Side-chain replacements in an antibody Fv against a Clostridium botulinum glutaredoxin domain-containing protein

Target sequence: MIKVIGKENCPKCYITKKRLTDNEINFQYIDFEKDLNEKEQNEYISIARKQGQMALPLLFKNNTLVKTEDIL

Starting Fv: VH: QVQLQQSGAELAKPGASVNLSCKASGYTFTSQGMHWVKQRPGQGLEWIGYINPKTGDTSYNQQFKDKATLTADKSSSTAYMQLSRLTYEDSSVYYCARAYQEEDDDIFYMDVWGTGTTVTVSS VL: DVLMTQIPLSLPVSLGDQASISCRSSQNLQYSGGDNLLEWYLQKPGQSPKLLIYKATNRFSGVPDRFSGSGSGTDFTLKISRVEAEDLGVYYCFQDYYFTGTFGSGTKLEIK

The site comprises a target helix spanning Glu38 to Gln51, the loop from Gly52 to Leu56, and nearby Phe32. Antibody residues are marked heavy or light, all others belong to the target, and numbering is sequential along each chain. All structures and effects on binding are computed estimates, presumably reasonable but not measured. Each candidate is made from the best design so far, the incumbent, and compared with it.

The first candidate changes light Asp96 to Glu and light Tyr97 to Ser in CDR-L3. The aspartate forms a salt bridge and a backbone hydrogen bond with Arg49 and touches Met54; the tyrosine hydrogen-bonds to Asn42 and rests on Ile45. This variant is predicted to engage the target less strongly than the starting design. Its placement is uncertain, but a longer acid may fit Arg49 poorly, and serine offers Ile45 little surface.

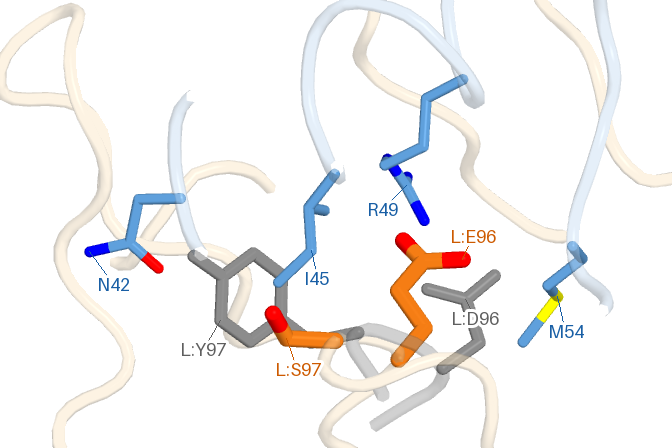
Light Asp96 to Glu and light Tyr97 to Ser with Asn42, Ile45, Arg49 and Met54, showing old side chains gray, new ones orange and target residues blue. In every panel, a dashed line is a polar contact in that particular model; a bond that most other predictions lack is treated as absent in the text.

Heavy Ser59 to Asp comes next, with light Asp96 to Gly. The CDR-H2 serine touches Met54 and hydrogen-bonds to its backbone, while light Asp96 pairs with Arg49. In predicted binding, the advantage goes to the incumbent by a wide margin. No reliable complex emerges. Glycine cannot keep the salt bridge, and a new charge beside Met54 may add to the cost.

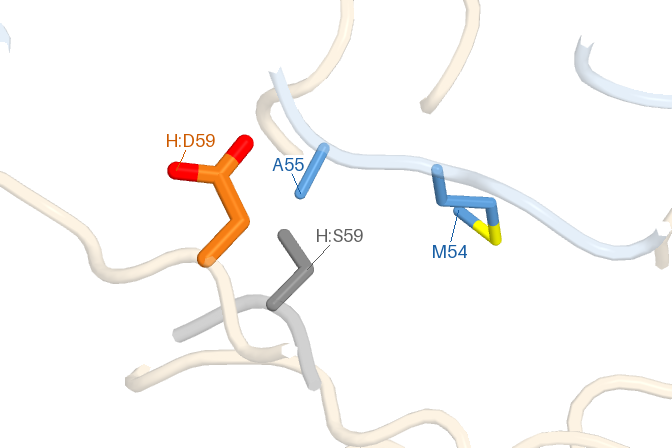
Heavy Ser59 to Asp with Met54 and Ala55.

Heavy Phe108 to Asp replaces a CDR-H3 ring lying against Arg49, Gly52 and Met54. Modelled binding after this replacement is far weaker. The geometry is unresolved, but any attraction to Arg49 apparently fails to make up for the loss of a broad nonpolar face.

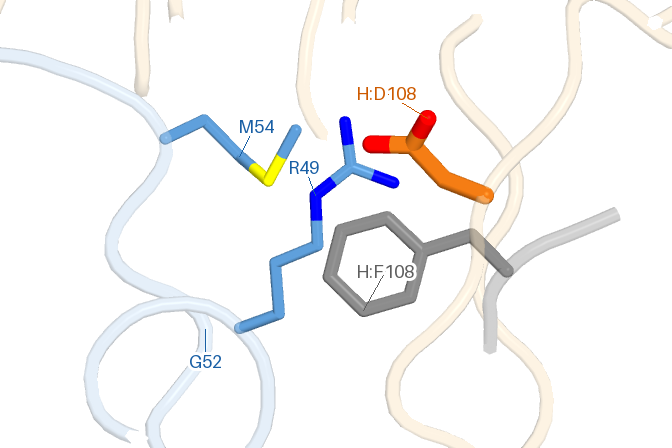
Heavy Phe108 to Asp with Arg49, Gly52 and Met54.

Heavy Ser59 to Arg is paired with heavy Asp105 to Ser. The original serine bonds to the Met54 backbone, whereas the CDR-H3 aspartate only grazes Arg49 and Lys50. Checked in silico, the pair looks like a large downgrade. There is no dependable pose to inspect, although arginine may be too long and too polar for the space beside Met54.

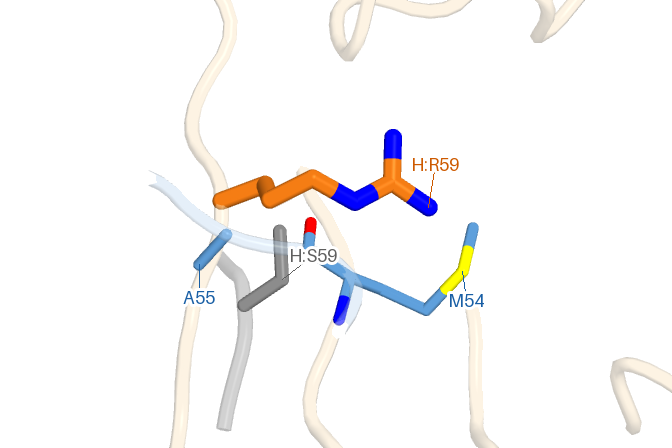
Heavy Ser59 to Arg with Met54 and Ala55.

Light Tyr97 to Pro alters the residue that meets Asn42 and Ile45. For this variant, predicted affinity falls steeply relative to the incumbent. The antibody cannot be placed with confidence. Proline removes the aromatic ring and restricts the backbone, which could distort CDR-L3 and displace the neighbouring contacts.

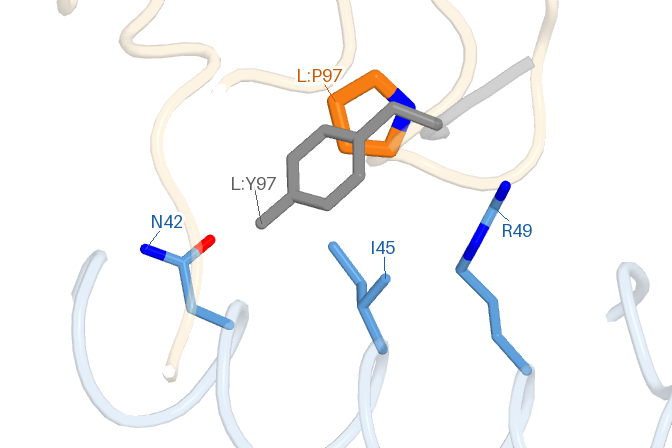
Light Tyr97 to Pro with Asn42, Ile45 and Arg49.

Light Tyr97 to Leu replaces the same tyrosine, with its hydrogen bond to Asn42 and its contact with Ile45. According to the prediction, this variant binds better than the incumbent, and it is carried forward. Leucine gives up the hydrogen bond but stays against Ile45. Light Tyr31 gains contact with Ile45 and a bond to the Ser46 backbone, and framework residue heavy Trp47 reaches Met54. A compact nonpolar side chain may let its neighbours settle closer while covering Ile45 better than serine or proline can.

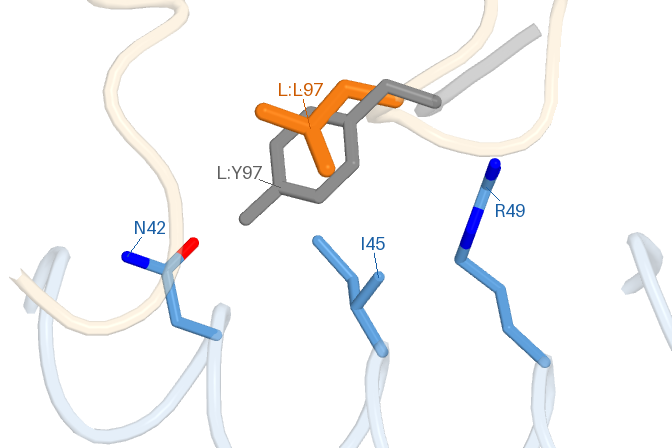
Light Tyr97 to Leu with Asn42, Ile45 and Arg49.

The next candidate changes light Leu97 to Arg and light Phe99 to Tyr. The leucine touches Ile45, and the phenylalanine sits among Phe32, Ile45, Met54, Ala55 and Leu56. The variant is expected to engage the target much less strongly than the incumbent. Arginine forms a salt bridge with Glu38 and a hydrogen bond to Asn42, but both it and light Tyr98 leave Ile45. The new tyrosine keeps the phenylalanine's partners. Polar links may be a poor exchange for covering Ile45, or the added hydroxyl may be costly in nonpolar surroundings.

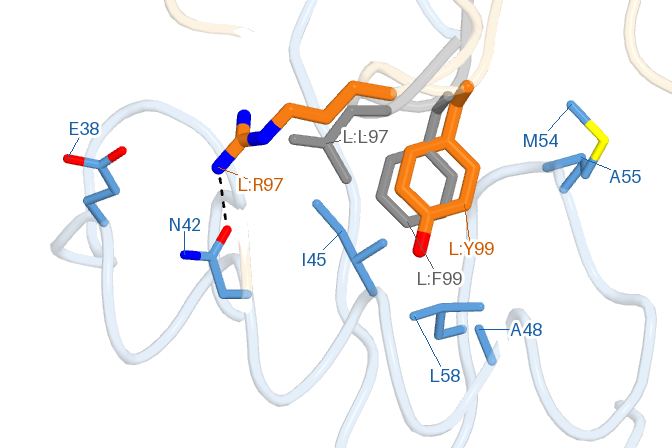
Light Phe99 to Tyr and light Leu97 to Arg with Glu38, Asn42, Ile45, Met54 and Ala55.

Another candidate combines light Tyr31 to Arg, light Gly34 to Ile, light Asp96 to Asn and light Leu97 to Tyr. In CDR-L1, the tyrosine lies along Asn42, Ile45 and Ser46, hydrogen-bonding to the last, and the glycine has no steady partner. The aspartate meets Arg49 and Met54, and the leucine meets Ile45. The computed binding comparison strongly favors the incumbent. Arginine merely brushes Asn42, isoleucine finds no lasting contact, and the restored tyrosine again meets Asn42 and Ile45. Asparagine hydrogen-bonds to Arg49 without the salt bridge or the Met54 contact. Lost helix coverage and lost charge pairing probably both contribute.

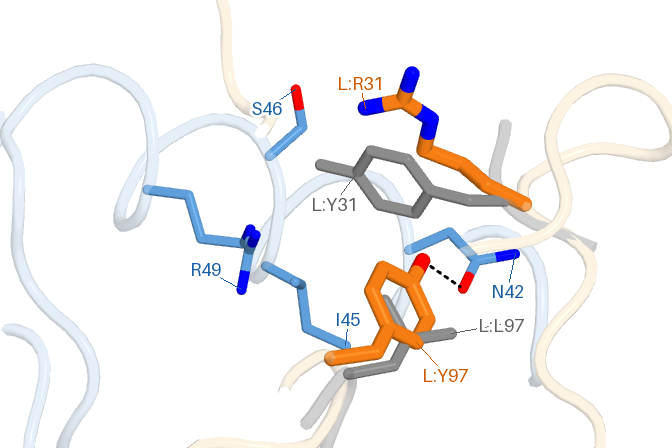
Light Tyr31 to Arg and light Leu97 to Tyr with Asn42, Ile45, Ser46 and Arg49.

Heavy Gln101 to Glu accompanies light Ser32 to Asp. The glutamine hydrogen-bonds to the Arg49 backbone, and the serine skims Asn42. Predicted binding after these replacements is weaker. Glutamate holds no stable contact, and aspartate only just reaches Ser46 and Lys50. Heavy His35 and heavy Trp47 leave Met54, and heavy Tyr50 loses its bond to Gly52. One plausible cause is that a carboxylate, unlike an amide, cannot donate a hydrogen bond to a backbone carbonyl.

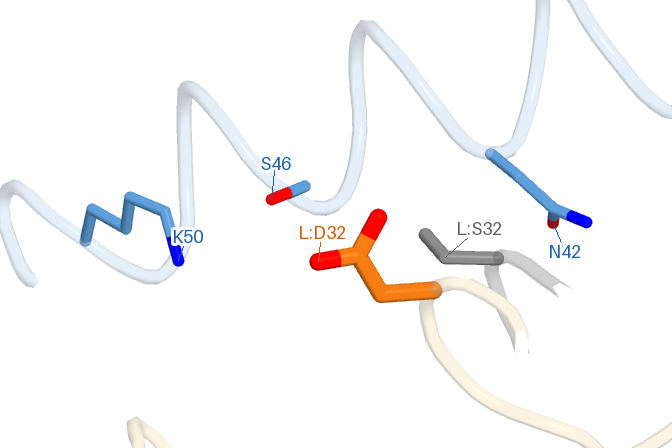
Light Ser32 to Asp with Asn42, Ser46 and Lys50.

Heavy Asp57 to Ser is combined with light Tyr31 to Phe. The CDR-H2 aspartate makes marginal contact with Lys12 and Gln53; the tyrosine covers Asn42, Ile45 and Ser46 and bonds to Ser46. In silico, this looks like an upgrade, and both replacements are kept. The new serine hydrogen-bonds to Gln53, and heavy Asn52 gains a bond to the Gln51 backbone. Phenylalanine loses the Ser46 bonds but retains the packing and extends it to Arg49. The ring thus seems more important than its hydroxyl, although either replacement could supply the gain.

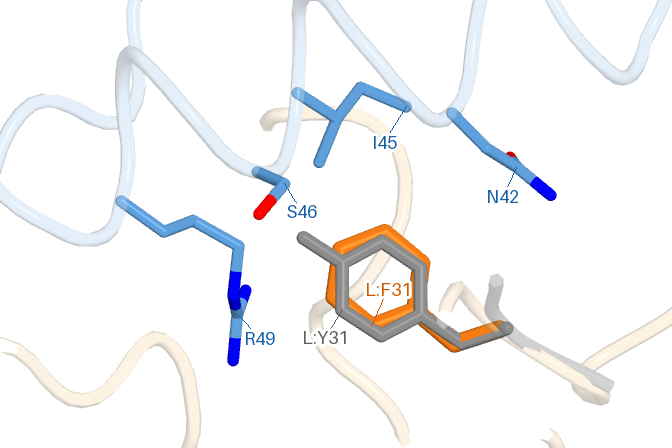
Light Tyr31 to Phe with Asn42, Ile45, Ser46 and Arg49.

Light Asp96 to Leu changes only the salt-bridge partner of Arg49. For this variant, computed affinity falls relative to the incumbent. The backbone bond to Arg49 survives and light Tyr98 gains contact with Phe32 and Gln41, but heavy Tyr50, heavy Asn52 and heavy Ser59 lose bonds to the target backbone. The charge pair, now absent, may help align both chains on the site.

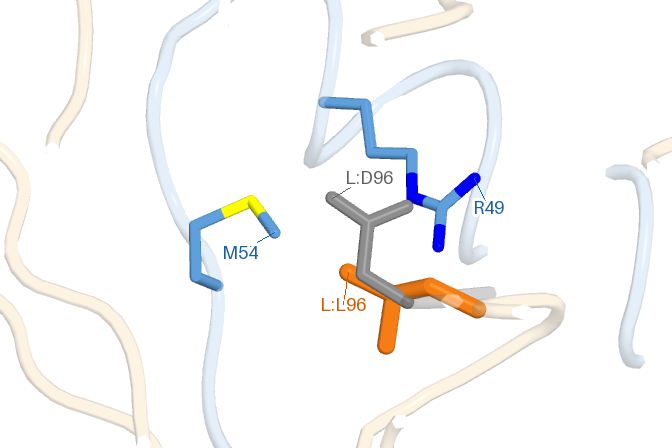
Light Asp96 to Leu with Arg49 and Met54.

Heavy Asp105 to Ser returns, now with light Asn28 to Asp. The former position lies at the fringe of Arg49 and Lys50, and the latter hydrogen-bonds to Glu38. According to the prediction, the variant binds about as well as the incumbent, which stays in place. Serine remains peripheral, while the new aspartate sits near the like-charged Glu38; the contacts do not explain why this is tolerated. The result suggests, without proving it, that heavy Ser59 to Arg drove the loss in the earlier pairing.

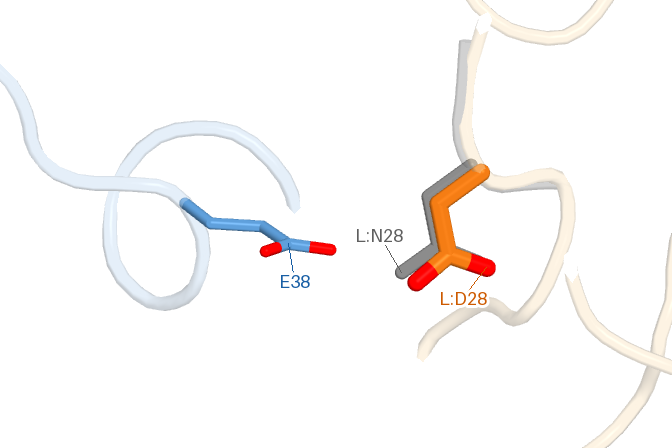
Light Asn28 to Asp with Glu38.

The next candidate joins heavy Asp106 to Pro, heavy Phe108 to Trp, light Gln30 to Leu and light Ser32 to Ile. The aspartate touches Ser46 and Lys50, bonding to Ser46 and, through its backbone, to Arg49. The phenylalanine covers Arg49, Gly52 and Met54, while the glutamine and serine graze Asn42 and Ser46, respectively. The variant is predicted to engage the target more strongly than the incumbent, and all four replacements are retained. Proline keeps the aspartate's contacts except the Ser46 hydrogen bond, and tryptophan keeps the same partners. Leucine bonds to Asn42 through its backbone, and isoleucine rests against Asn42 and Glu43, although light Phe31 leaves Arg49. Broader coverage of the helix is a plausible reason, but no single replacement can be credited.

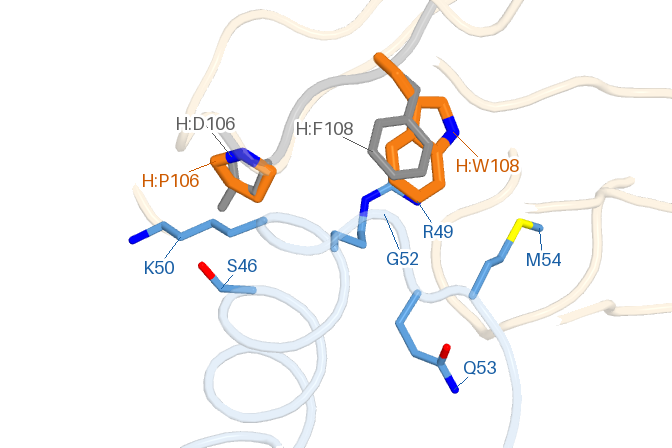
Heavy Asp106 to Pro and heavy Phe108 to Trp with Ser46, Arg49, Lys50, Gly52 and Met54.

Light Phe31 to Glu replaces the ring lying across Asn42, Ile45 and Ser46. In modelled binding, the incumbent has a large advantage. No trustworthy arrangement is found. As with arginine at this position, a flexible charged side chain probably cannot stand in for a flat ring against the helix.

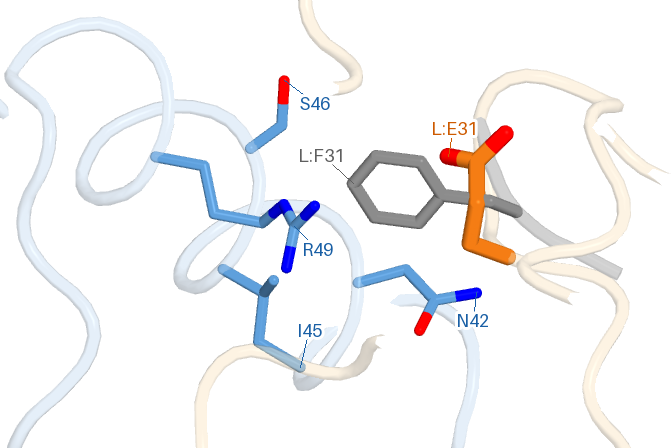
Light Phe31 to Glu, laid onto the earlier design's pose, with Asn42, Ile45, Ser46 and Arg49.

Heavy Ser59 to Phe replaces the serine that touches Met54 and bonds to its backbone. Binding after this replacement is expected to be weaker. The ring contacts Met54 and Ala55, but the hydrogen bond disappears and heavy Trp108 leaves Gly52. Together with the aspartate and arginine candidates, this suggests that the position suits a small, neutral hydrogen-bonding group.

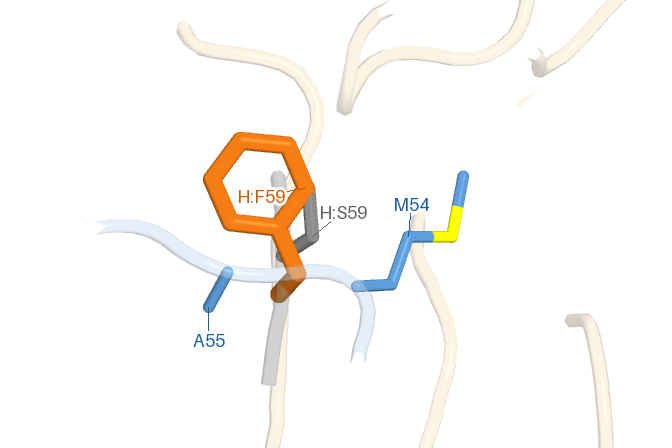
Heavy Ser59 to Phe with Met54 and Ala55.

The best design overall carries heavy Asp57 to Ser, Asp106 to Pro and Phe108 to Trp, together with light Gln30 to Leu, Tyr31 to Phe, Ser32 to Ile and Tyr97 to Leu. It is predicted to bind far better than the starting Fv, with a confidently modelled interface.

Final Fv: VH: QVQLQQSGAELAKPGASVNLSCKASGYTFTSQGMHWVKQRPGQGLEWIGYINPKTGSTSYNQQFKDKATLTADKSSSTAYMQLSRLTYEDSSVYYCARAYQEEDDPIWYMDVWGTGTTVTVSS VL: DVLMTQIPLSLPVSLGDQASISCRSSQNLLFIGGDNLLEWYLQKPGQSPKLLIYKATNRFSGVPDRFSGSGSGTDFTLKISRVEAEDLGVYYCFQDLYFTGTFGSGTKLEIK

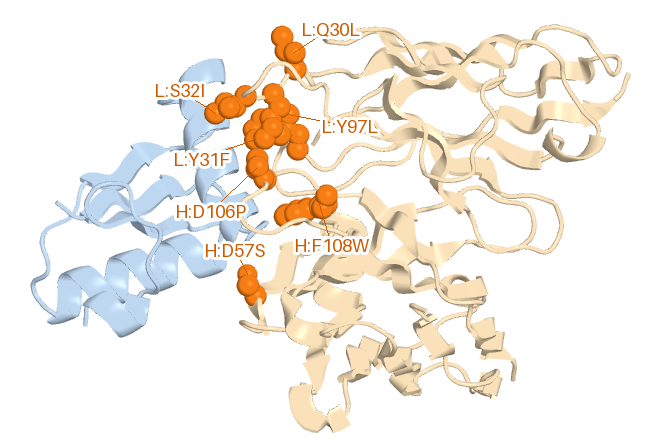
The whole final complex, with the target pale blue, the antibody pale orange and side chains that differ from the start as orange spheres.

The predictions favor nonpolar coverage of Ile45 and Met54 around a salt bridge from light Asp96 to Arg49. Along the helix they favor an aromatic ring at light 31 and leucine at light 97; over Met54, phenylalanine at light 99 and a large aromatic at heavy 108. Neutral polar groups suit the exposed backbone and Gln53, as supplied by heavy Tyr50, Asn52, Ser57, Ser59 and Gln101. Heavy Pro106, light Leu30 and light Ile32 are supported only as a group with heavy Trp108.

The predictions disfavor replacing light Asp96, putting proline at light 97, adding bulk at heavy 59, or exchanging the rings at light 31 and heavy 108 for charges. No candidate that introduces a charged residue improves predicted binding, even where it forms a new salt bridge.